# Side-chain changes in an antibody Fv against ribosomal protein uL30

A helical methionine, surrounded by small and mostly nonpolar side chains, marks the site on bacterial large ribosomal subunit protein uL30 examined here. Every structure is computed, and every effect on binding is a judgment drawn from the predicted interface rather than a measurement.

Target: MPKKKTKEKSLVVTWKRSAIGRKEDQKATIAALGLRRLNQTVVVPDNEVTQGMIKKVEHLVEVTNG

Starting Fv: VH: EVQLVQSGAEVKKPGSSVKVSCKASGGTFRAFNISWVRQAPGQGLEWMGVIILVLGTINYAQKFQGRVTITADESTSTAYMELSSLRSEDTAVYYCARYLVDTGGFDYWGQGTLVTVSS VL: NFMLTQPHSVSESPGKTVTISCTRSSGSIDSSHVQWYQQRPGSAPTTVIYEGDKRPSGVPDRFSGSIDSSSNSASLTISGLKTEDEADYYCQSQDMSLNQAVFGGGTKLTVL

Backbone model:
Amino acid sequence: MPKKKTKEKSLVVTWKRSAIGRKEDQKATIAALGLRRLNQTVVVPDNEVTQGMIKKVEHLVEVTNG
Amino acid sequence: EVQLVQSGAEVKKPGSSVKVSCKASGGTFRAFNISWVRQAPGQGLEWMGVIILVLGTINYAQKFQGRVTITADESTSTAYMELSSLRSEDTAVYYCARYLVDTGGFDYWGQGTLVTVSS
Amino acid sequence: NFMLTQPHSVSESPGKTVTISCTRSSGSIDSSHVQWYQQRPGSAPTTVIYEGDKRPSGVPDRFSGSIDSSSNSASLTISGLKTEDEADYYCQSQDMSLNQAVFGGGTKLTVL
């Protein structure tokens, strides 16, 4: 009976390090995640698409489970 | 400002293919995720698939798997959707729309491309 | 793999309030964000609500969205109805595991 909470597979992604001077692919990936400003946080689903994006910029972001 | 401009209306015979273009501007094209959504006359919106440009990956709705091909050309900032083996029920307006992974929605839409399939 | 069910049509008089429902068939409505699109005849859809209850810039504050977890549904509420609000309205959410968009069947709003 207790399907009481949807364990939504989500990731909380915070943009911590500037992409200035980084490869264009990394800059595009930050933008594709919806991150527009340093220290901005977005919540994205935990799936192969978002995991792939995060992997490309793992050195620029901090990630926690939602 | 982001704009998505689509190719013009097409009239096709059953069994043929159509390729609709969607030229994007107002941003870094590689950062876009482009979805295709169609709408038959008097009907609702039907999602067809998405291309995730930074990853080079494509996801198709099951209904269209095997008939739809989504591609993109970064040099022209243009996404394409090709639908093959056309039938009369494929008559619809075809939209491209920018998909946002964080909201899960579509913030900018093309103007639509009417594809008419008639014998 | 779920469906979003909307009433086929709703109608109401100018100045009044209408609510359009969007019920998710399986899994929780809270699993992913819900968007609402307005589509006027002959035009592409435009977003009126995103992330359940947020309005894009330029959308009047008489448009509001809400989520009801107990009924597993989302709602679009339009107060102070104007004749220009006459349009088709679609809810939309993502299937997170399949990474696919799901649209509701659409609701035709008539403003009498």

Numbering is sequential along each chain. That methionine, target Met53, initially meets heavy-chain Val54, Leu55 and Val101. Each mutant is made from and compared with the best design so far, called the working design.

## Light-chain M96S

Light-chain Met96, in CDR-L3, rests against target Pro45. M96S likely makes the Fv a tighter binder and is carried forward. Serine keeps the proline contact and gains a backbone hydrogen bond to target Asn47, perhaps because a shorter side chain lets the loop approach more closely.

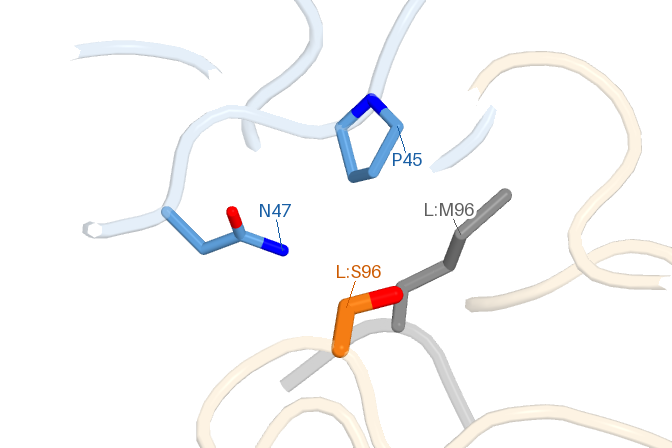
Light-chain M96S beside target Pro45 and Asn47, with the old side chain gray, the new one orange and target residues blue. Throughout, dashed lines are the polar contacts of just the one model drawn; the text follows the consensus of the predictions, so the two can differ.

## Light-chain D30G

Light-chain Asp30, in CDR-L1, grazes target Lys5, Thr6 and Lys7. D30G is classed as affinity-reducing in the prediction and is set aside. Glycine makes no steady contact; such faint interactions explain little, though added loop flexibility may contribute.

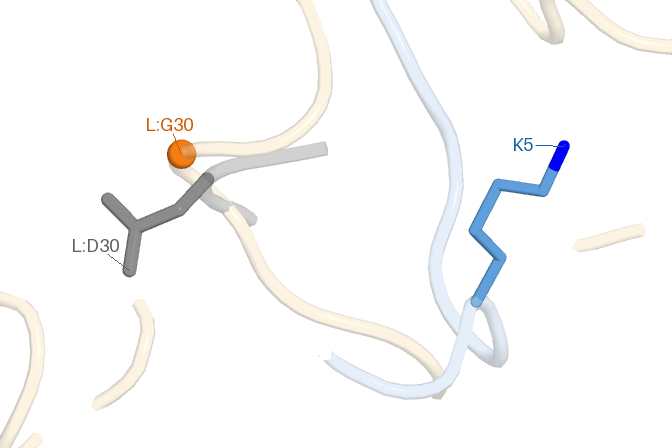
Light-chain D30G near target Lys5.

## Heavy-chain R30S

In the working design, heavy-chain Arg30 of CDR-H1 forms a salt bridge with target Asp25 and lies against Ala28. The predicted effect of R30S is strongly detrimental. Serine only brushes Ala28, and probably lacks both the reach and the charge to replace arginine.

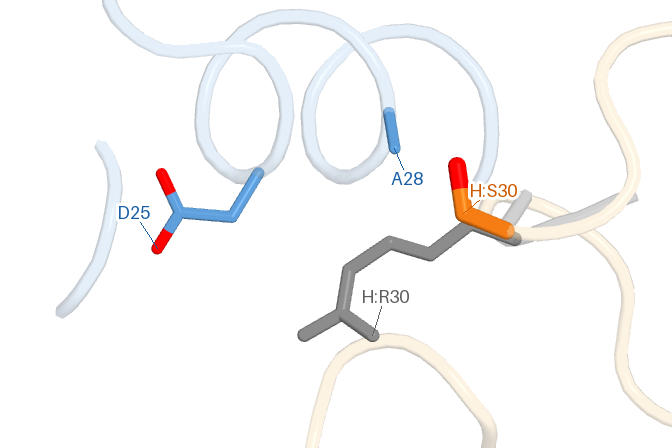
Heavy-chain R30S with target Asp25 and Ala28.

## Heavy-chain A31I and V101Y

Heavy-chain Ala31 (CDR-H1) meets target Ala28 and Ala31, while heavy-chain Val101 (CDR-H3) meets target Leu33 and Met53. Together, A31I and V101Y greatly decrease predicted affinity. The mutant cannot be placed reliably on the target. Either larger side chain could crowd the helical surface, but their effects are not separated.

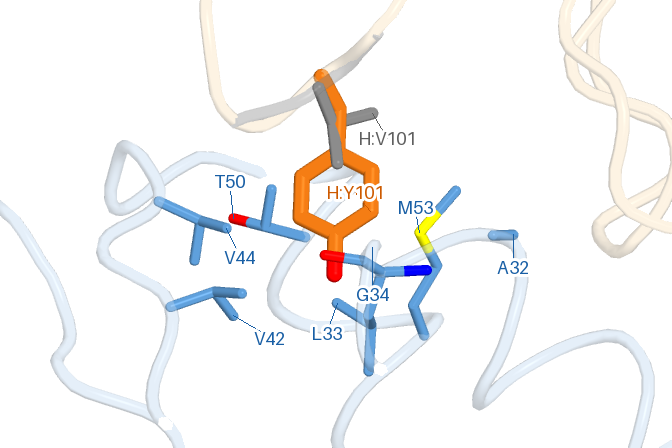
Heavy-chain V101Y overlaid on the working design's pose, near target Leu33, Thr50 and Met53.

## Heavy-chain N33Y and light-chain Q100L

Heavy-chain Asn33 (CDR-H1) skims target Ala32 and Met53; light-chain Gln100 (CDR-L3) has no steady target partner. N33Y with Q100L likely makes a much looser binder. No dependable pose emerges. Tyrosine may be too bulky here, although neither change is tested alone.

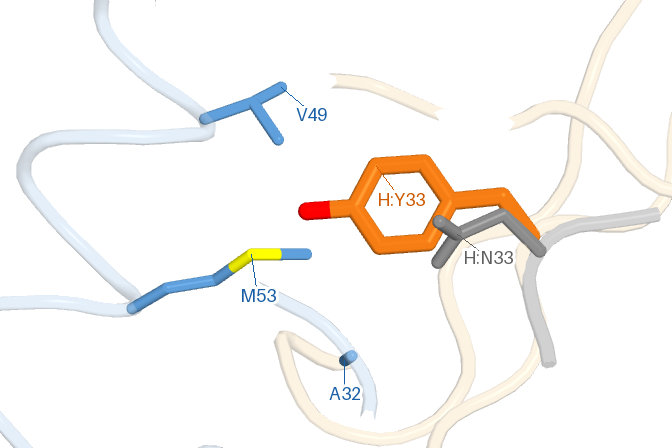
Heavy-chain N33Y overlaid on the working design's pose, near target Ala32, Val49 and Met53.

## Light-chain D30T and D53N

These changes remove two light-chain carboxylates: Asp30, bordering target Lys5 to Lys7, and Asp53 (CDR-L2), which makes no steady contact. The computed classification is strongly affinity-reducing. The mutant's placement is uncertain, so contacts cannot identify the cause.

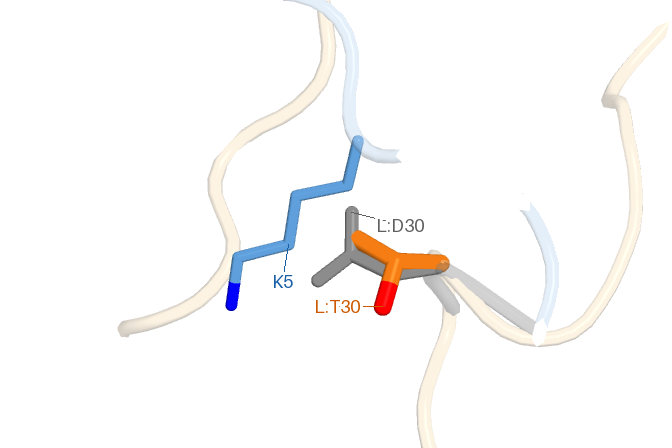
Light-chain D30T overlaid on the working design's pose, near target Lys5.

## Heavy-chain R30D

R30D reverses the charge of the heavy-chain arginine that engages target Asp25 and Ala28. Its modelled effect is severely detrimental, and no convincing complex results. A short acidic side chain would plausibly repel Asp25 as well as forfeit the salt bridge.

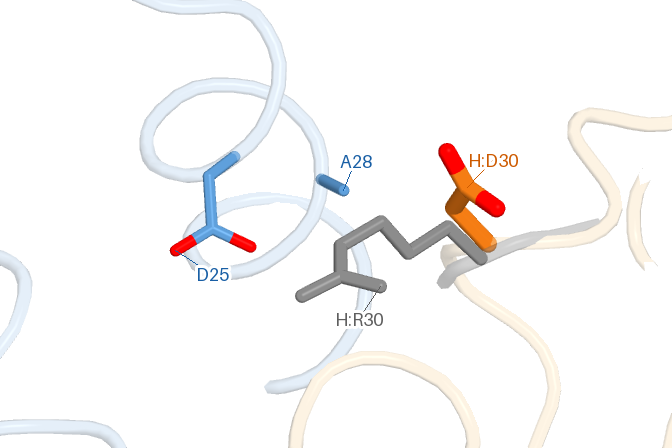
Heavy-chain R30D overlaid on the working design's pose, near target Asp25 and Ala28.

## Heavy-chain V54N and light-chain S31T

Heavy-chain Val54 (CDR-H2) nestles among target Ala28, Ala32 and Met53, with a backbone hydrogen bond to Lys56. Light-chain Ser31 (CDR-L1) grazes target Lys7 and Glu8. V54N with S31T sharply decreases computed affinity and leaves the pose unresolved. Burying a polar amide in a nonpolar patch is a plausible cost.

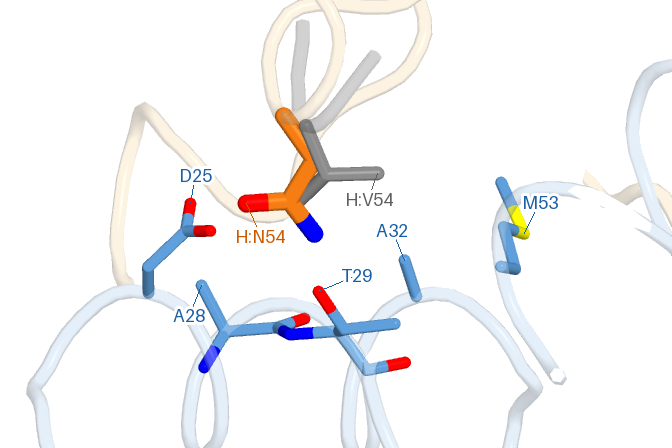
Heavy-chain V54N overlaid on the working design's pose, near target Ala28, Ala32 and Met53.

## Heavy-chain A31V and light-chain H33D

Heavy-chain Ala31 faces target Ala28 and Ala31, whereas light-chain His33 (CDR-L1) lacks a steady contact. A31V with H33D likely yields a far looser binder, with no trustworthy pose. Both mutants that enlarge this alanine fare poorly, suggesting limited room, but each carries a second change.

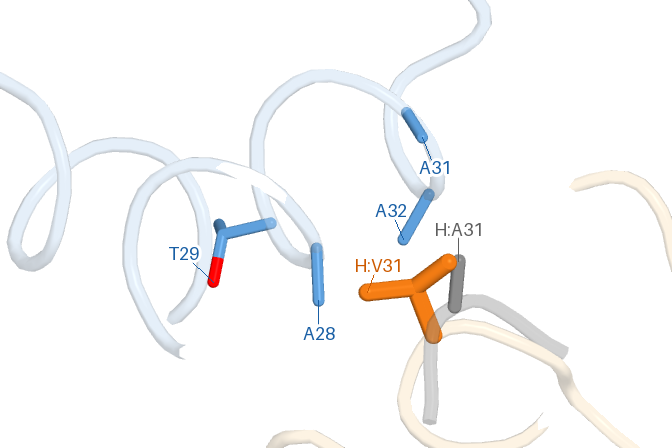
Heavy-chain A31V overlaid on the working design's pose, near target Ala28, Thr29, Ala31 and Ala32.

## Light-chain S31T

S31T alone adds a methyl group to the light-chain serine bordering target Lys7 and Glu8. The prediction classes it as roughly affinity-neutral, and it is not retained. Threonine just reaches target Thr6. This tolerance points to heavy-chain V54N as the main liability in the earlier pair.

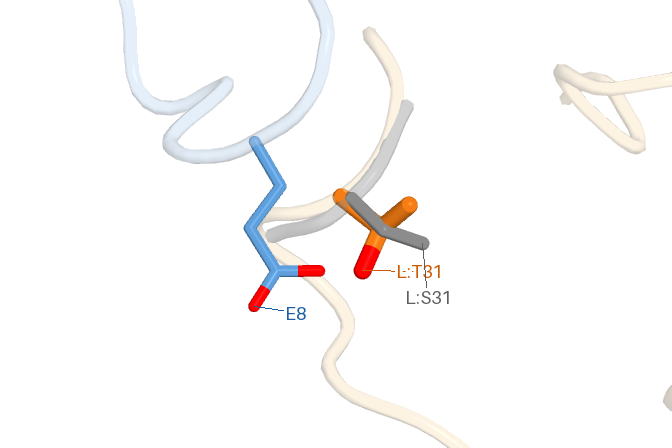
Light-chain S31T near target Glu8.

## Heavy-chain L55I

Heavy-chain Leu55, in CDR-H2, lies across target Val49, Gly52, Met53 and Lys56. The predicted effect of L55I is strongly detrimental. Isoleucine keeps the same partners and heavy-chain Val54 gains target Thr29, but heavy-chain Arg30 loses its salt bridge to target Asp25. Branching nearer the backbone may shift how the heavy chain sits.

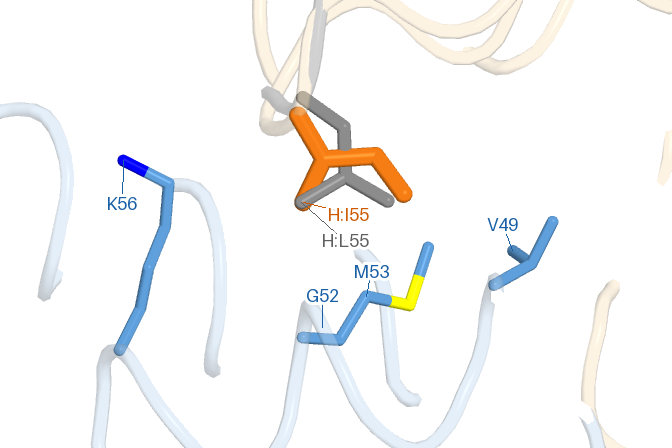
Heavy-chain L55I against target Val49, Gly52, Met53 and Lys56.

## Light-chain Q94Y

Light-chain Gln94, in CDR-L3, has no persistent contact with the target. Q94Y greatly decreases modelled affinity. Tyrosine has none either, so contacts do not explain the loss; the ring might disturb packing within the Fv.

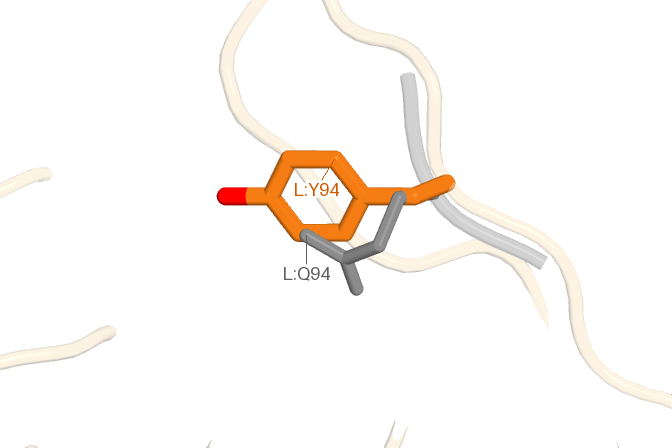
Light-chain Q94Y, with no target residue close enough to be drawn.

## Heavy-chain R30K and V54Y

Heavy-chain Arg30 engages target Asp25 and Ala28, and heavy-chain Val54 engages target Ala28, Ala32, Met53 and Lys56. R30K with V54Y likely loosens binding greatly, and the resulting pose is unreliable. Lysine preserves charge but not arginine's geometry, while tyrosine may overfill the valine's space; either could be responsible.

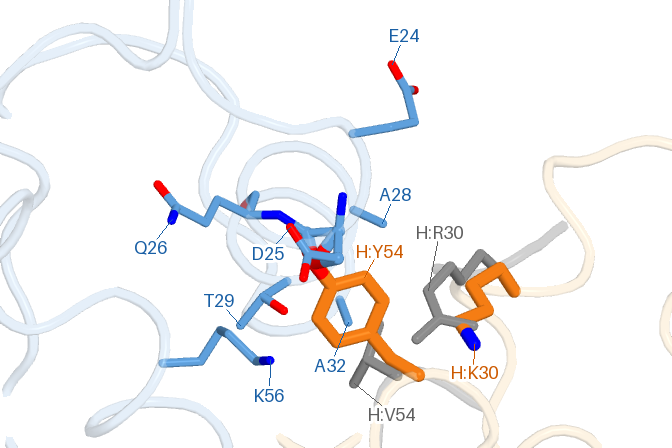
Heavy-chain R30K and V54Y with target residues including Asp25, Ala28, Ala32 and Lys56.

## Light-chain S31A and D53Y

Light-chain Ser31 lightly touches target Lys7 and Glu8, and light-chain Asp53 has no steady partner. S31A with D53Y is computed to be about affinity-neutral, leaving the working design unchanged. Alanine settles against target Glu8, tyrosine remains unengaged, and heavy-chain Val54 gains target Thr29. Both light-chain positions appear permissive.

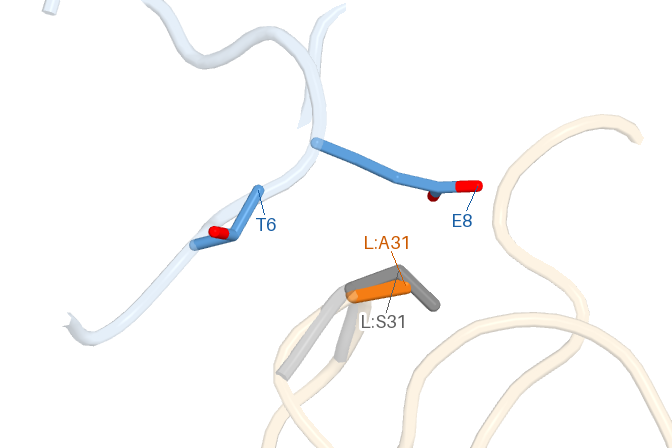
Light-chain S31A near target Thr6 and Glu8.

## Light-chain D30T

D30T alone replaces the light-chain aspartate skirting target Lys5, Thr6 and Lys7. Its expected effect on binding is strongly detrimental, with no secure placement. This change therefore suffices to account for the earlier result with D53N. A β-branched side chain may suit this point of the loop poorly.

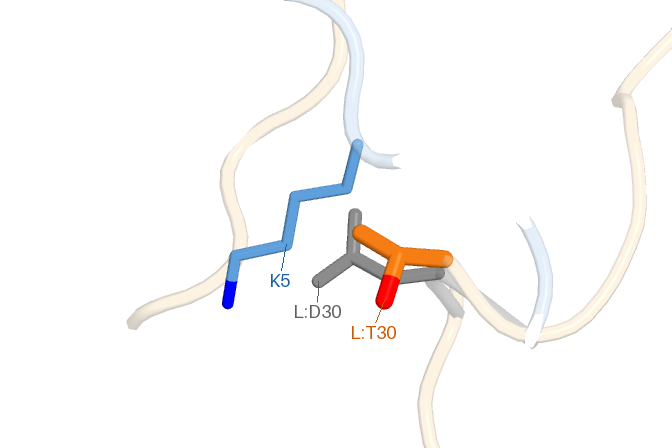
Light-chain D30T overlaid on the working design's pose, beside target Lys5.

## Heavy-chain D102V and light-chain D30S

Heavy-chain Asp102 (CDR-H3) grazes target Leu33 and the strand residues Val42, Val43 and Val44; light-chain Asp30 borders target Lys5 to Lys7. D102V with D30S increases predicted affinity, and both changes are carried forward. Valine keeps the same light contacts and also brushes target Gly34, while serine makes no steady contact. A nonpolar side chain may suit that hydrophobic surface better than a carboxylate, but neither change can be credited alone. A charge at light-chain position 30 appears dispensable in this combination.

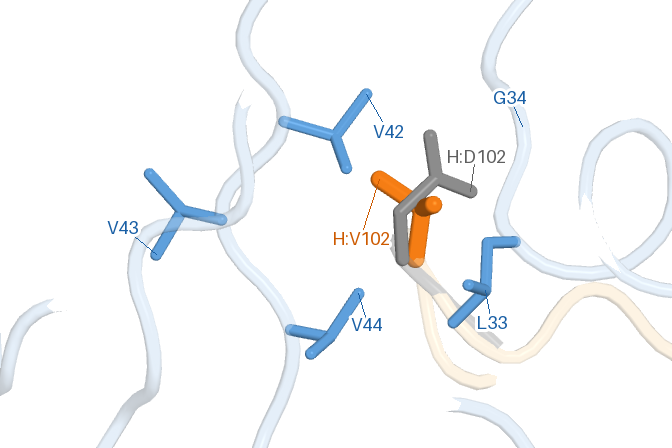
Heavy-chain D102V near target Leu33, Gly34, Val42, Val43 and Val44.

## Heavy-chain L55D

L55D places a carboxylate where heavy-chain Leu55 covers target Val49, Gly52, Met53 and Lys56. It likely makes a far looser binder than the new working design, and no credible pose is found. Burying a charge probably costs more than Lys56 can repay; with L55I, this suggests that both shape and hydrophobicity matter.

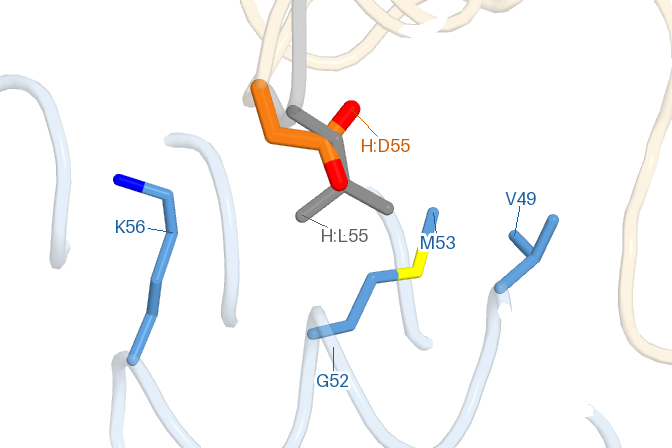
Heavy-chain L55D overlaid on the working design's pose, near target Val49, Gly52, Met53 and Lys56.

## Light-chain M96S and D30S with heavy-chain D102V

The highest-ranked design combines these three changes. It is predicted to bind far better than the starting Fv, although its interface is modelled with only moderate confidence.

Final Fv: VH: EVQLVQSGAEVKKPGSSVKVSCKASGGTFRAFNISWVRQAPGQGLEWMGVIILVLGTINYAQKFQGRVTITADESTSTAYMELSSLRSEDTAVYYCARYLVVTGGFDYWGQGTLVTVSS VL: NFMLTQPHSVSESPGKTVTISCTRSSGSISSSHVQWYQQRPGSAPTTVIYEGDKRPSGVPDRFSGSIDSSSNSASLTISGLKTEDEADYYCQSQDSSLNQAVFGGGTKLTVL

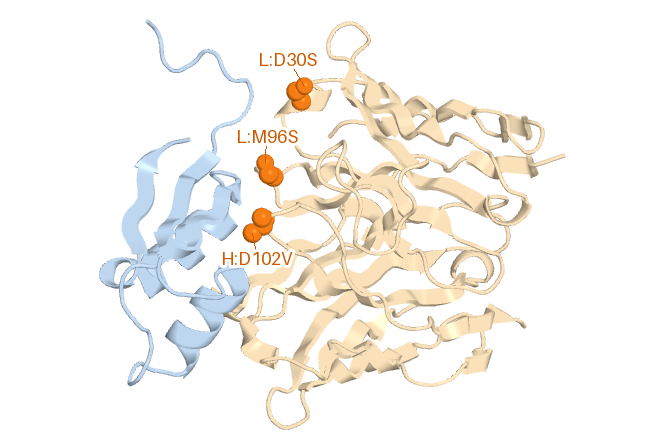
The whole final complex, with the target pale blue, the binder pale orange and side chains that differ from the start as orange spheres.

The predictions favor compact aliphatic side chains against the target's helices. Heavy-chain Val54, Leu55 and Val101 surround target Met53, heavy-chain Ile52 meets target Val49, and heavy-chain Ala31 faces target Ala28 and Ala31. Polar contacts flank this core: heavy-chain Arg30 supplies a long cation for target Asp25, and light-chain Ser32 and Ser96 hydrogen-bond to target Glu8. The small Ser96 also engages target Pro45 and Asn47, while light-chain Asn99 rests on target Val49. Heavy-chain Val102 and light-chain Ser30 are favored as a pair.

The predictions disfavor serine or aspartate at heavy-chain position 30, isoleucine or aspartate at 55, and probably a polar residue at 54. Added bulk at heavy-chain positions 31, 33, 54 and 101 is suspect, on evidence from paired changes only. In the light chain, they argue against glycine or threonine at 30 and tyrosine at 94, even though those positions make little or no contact with the target.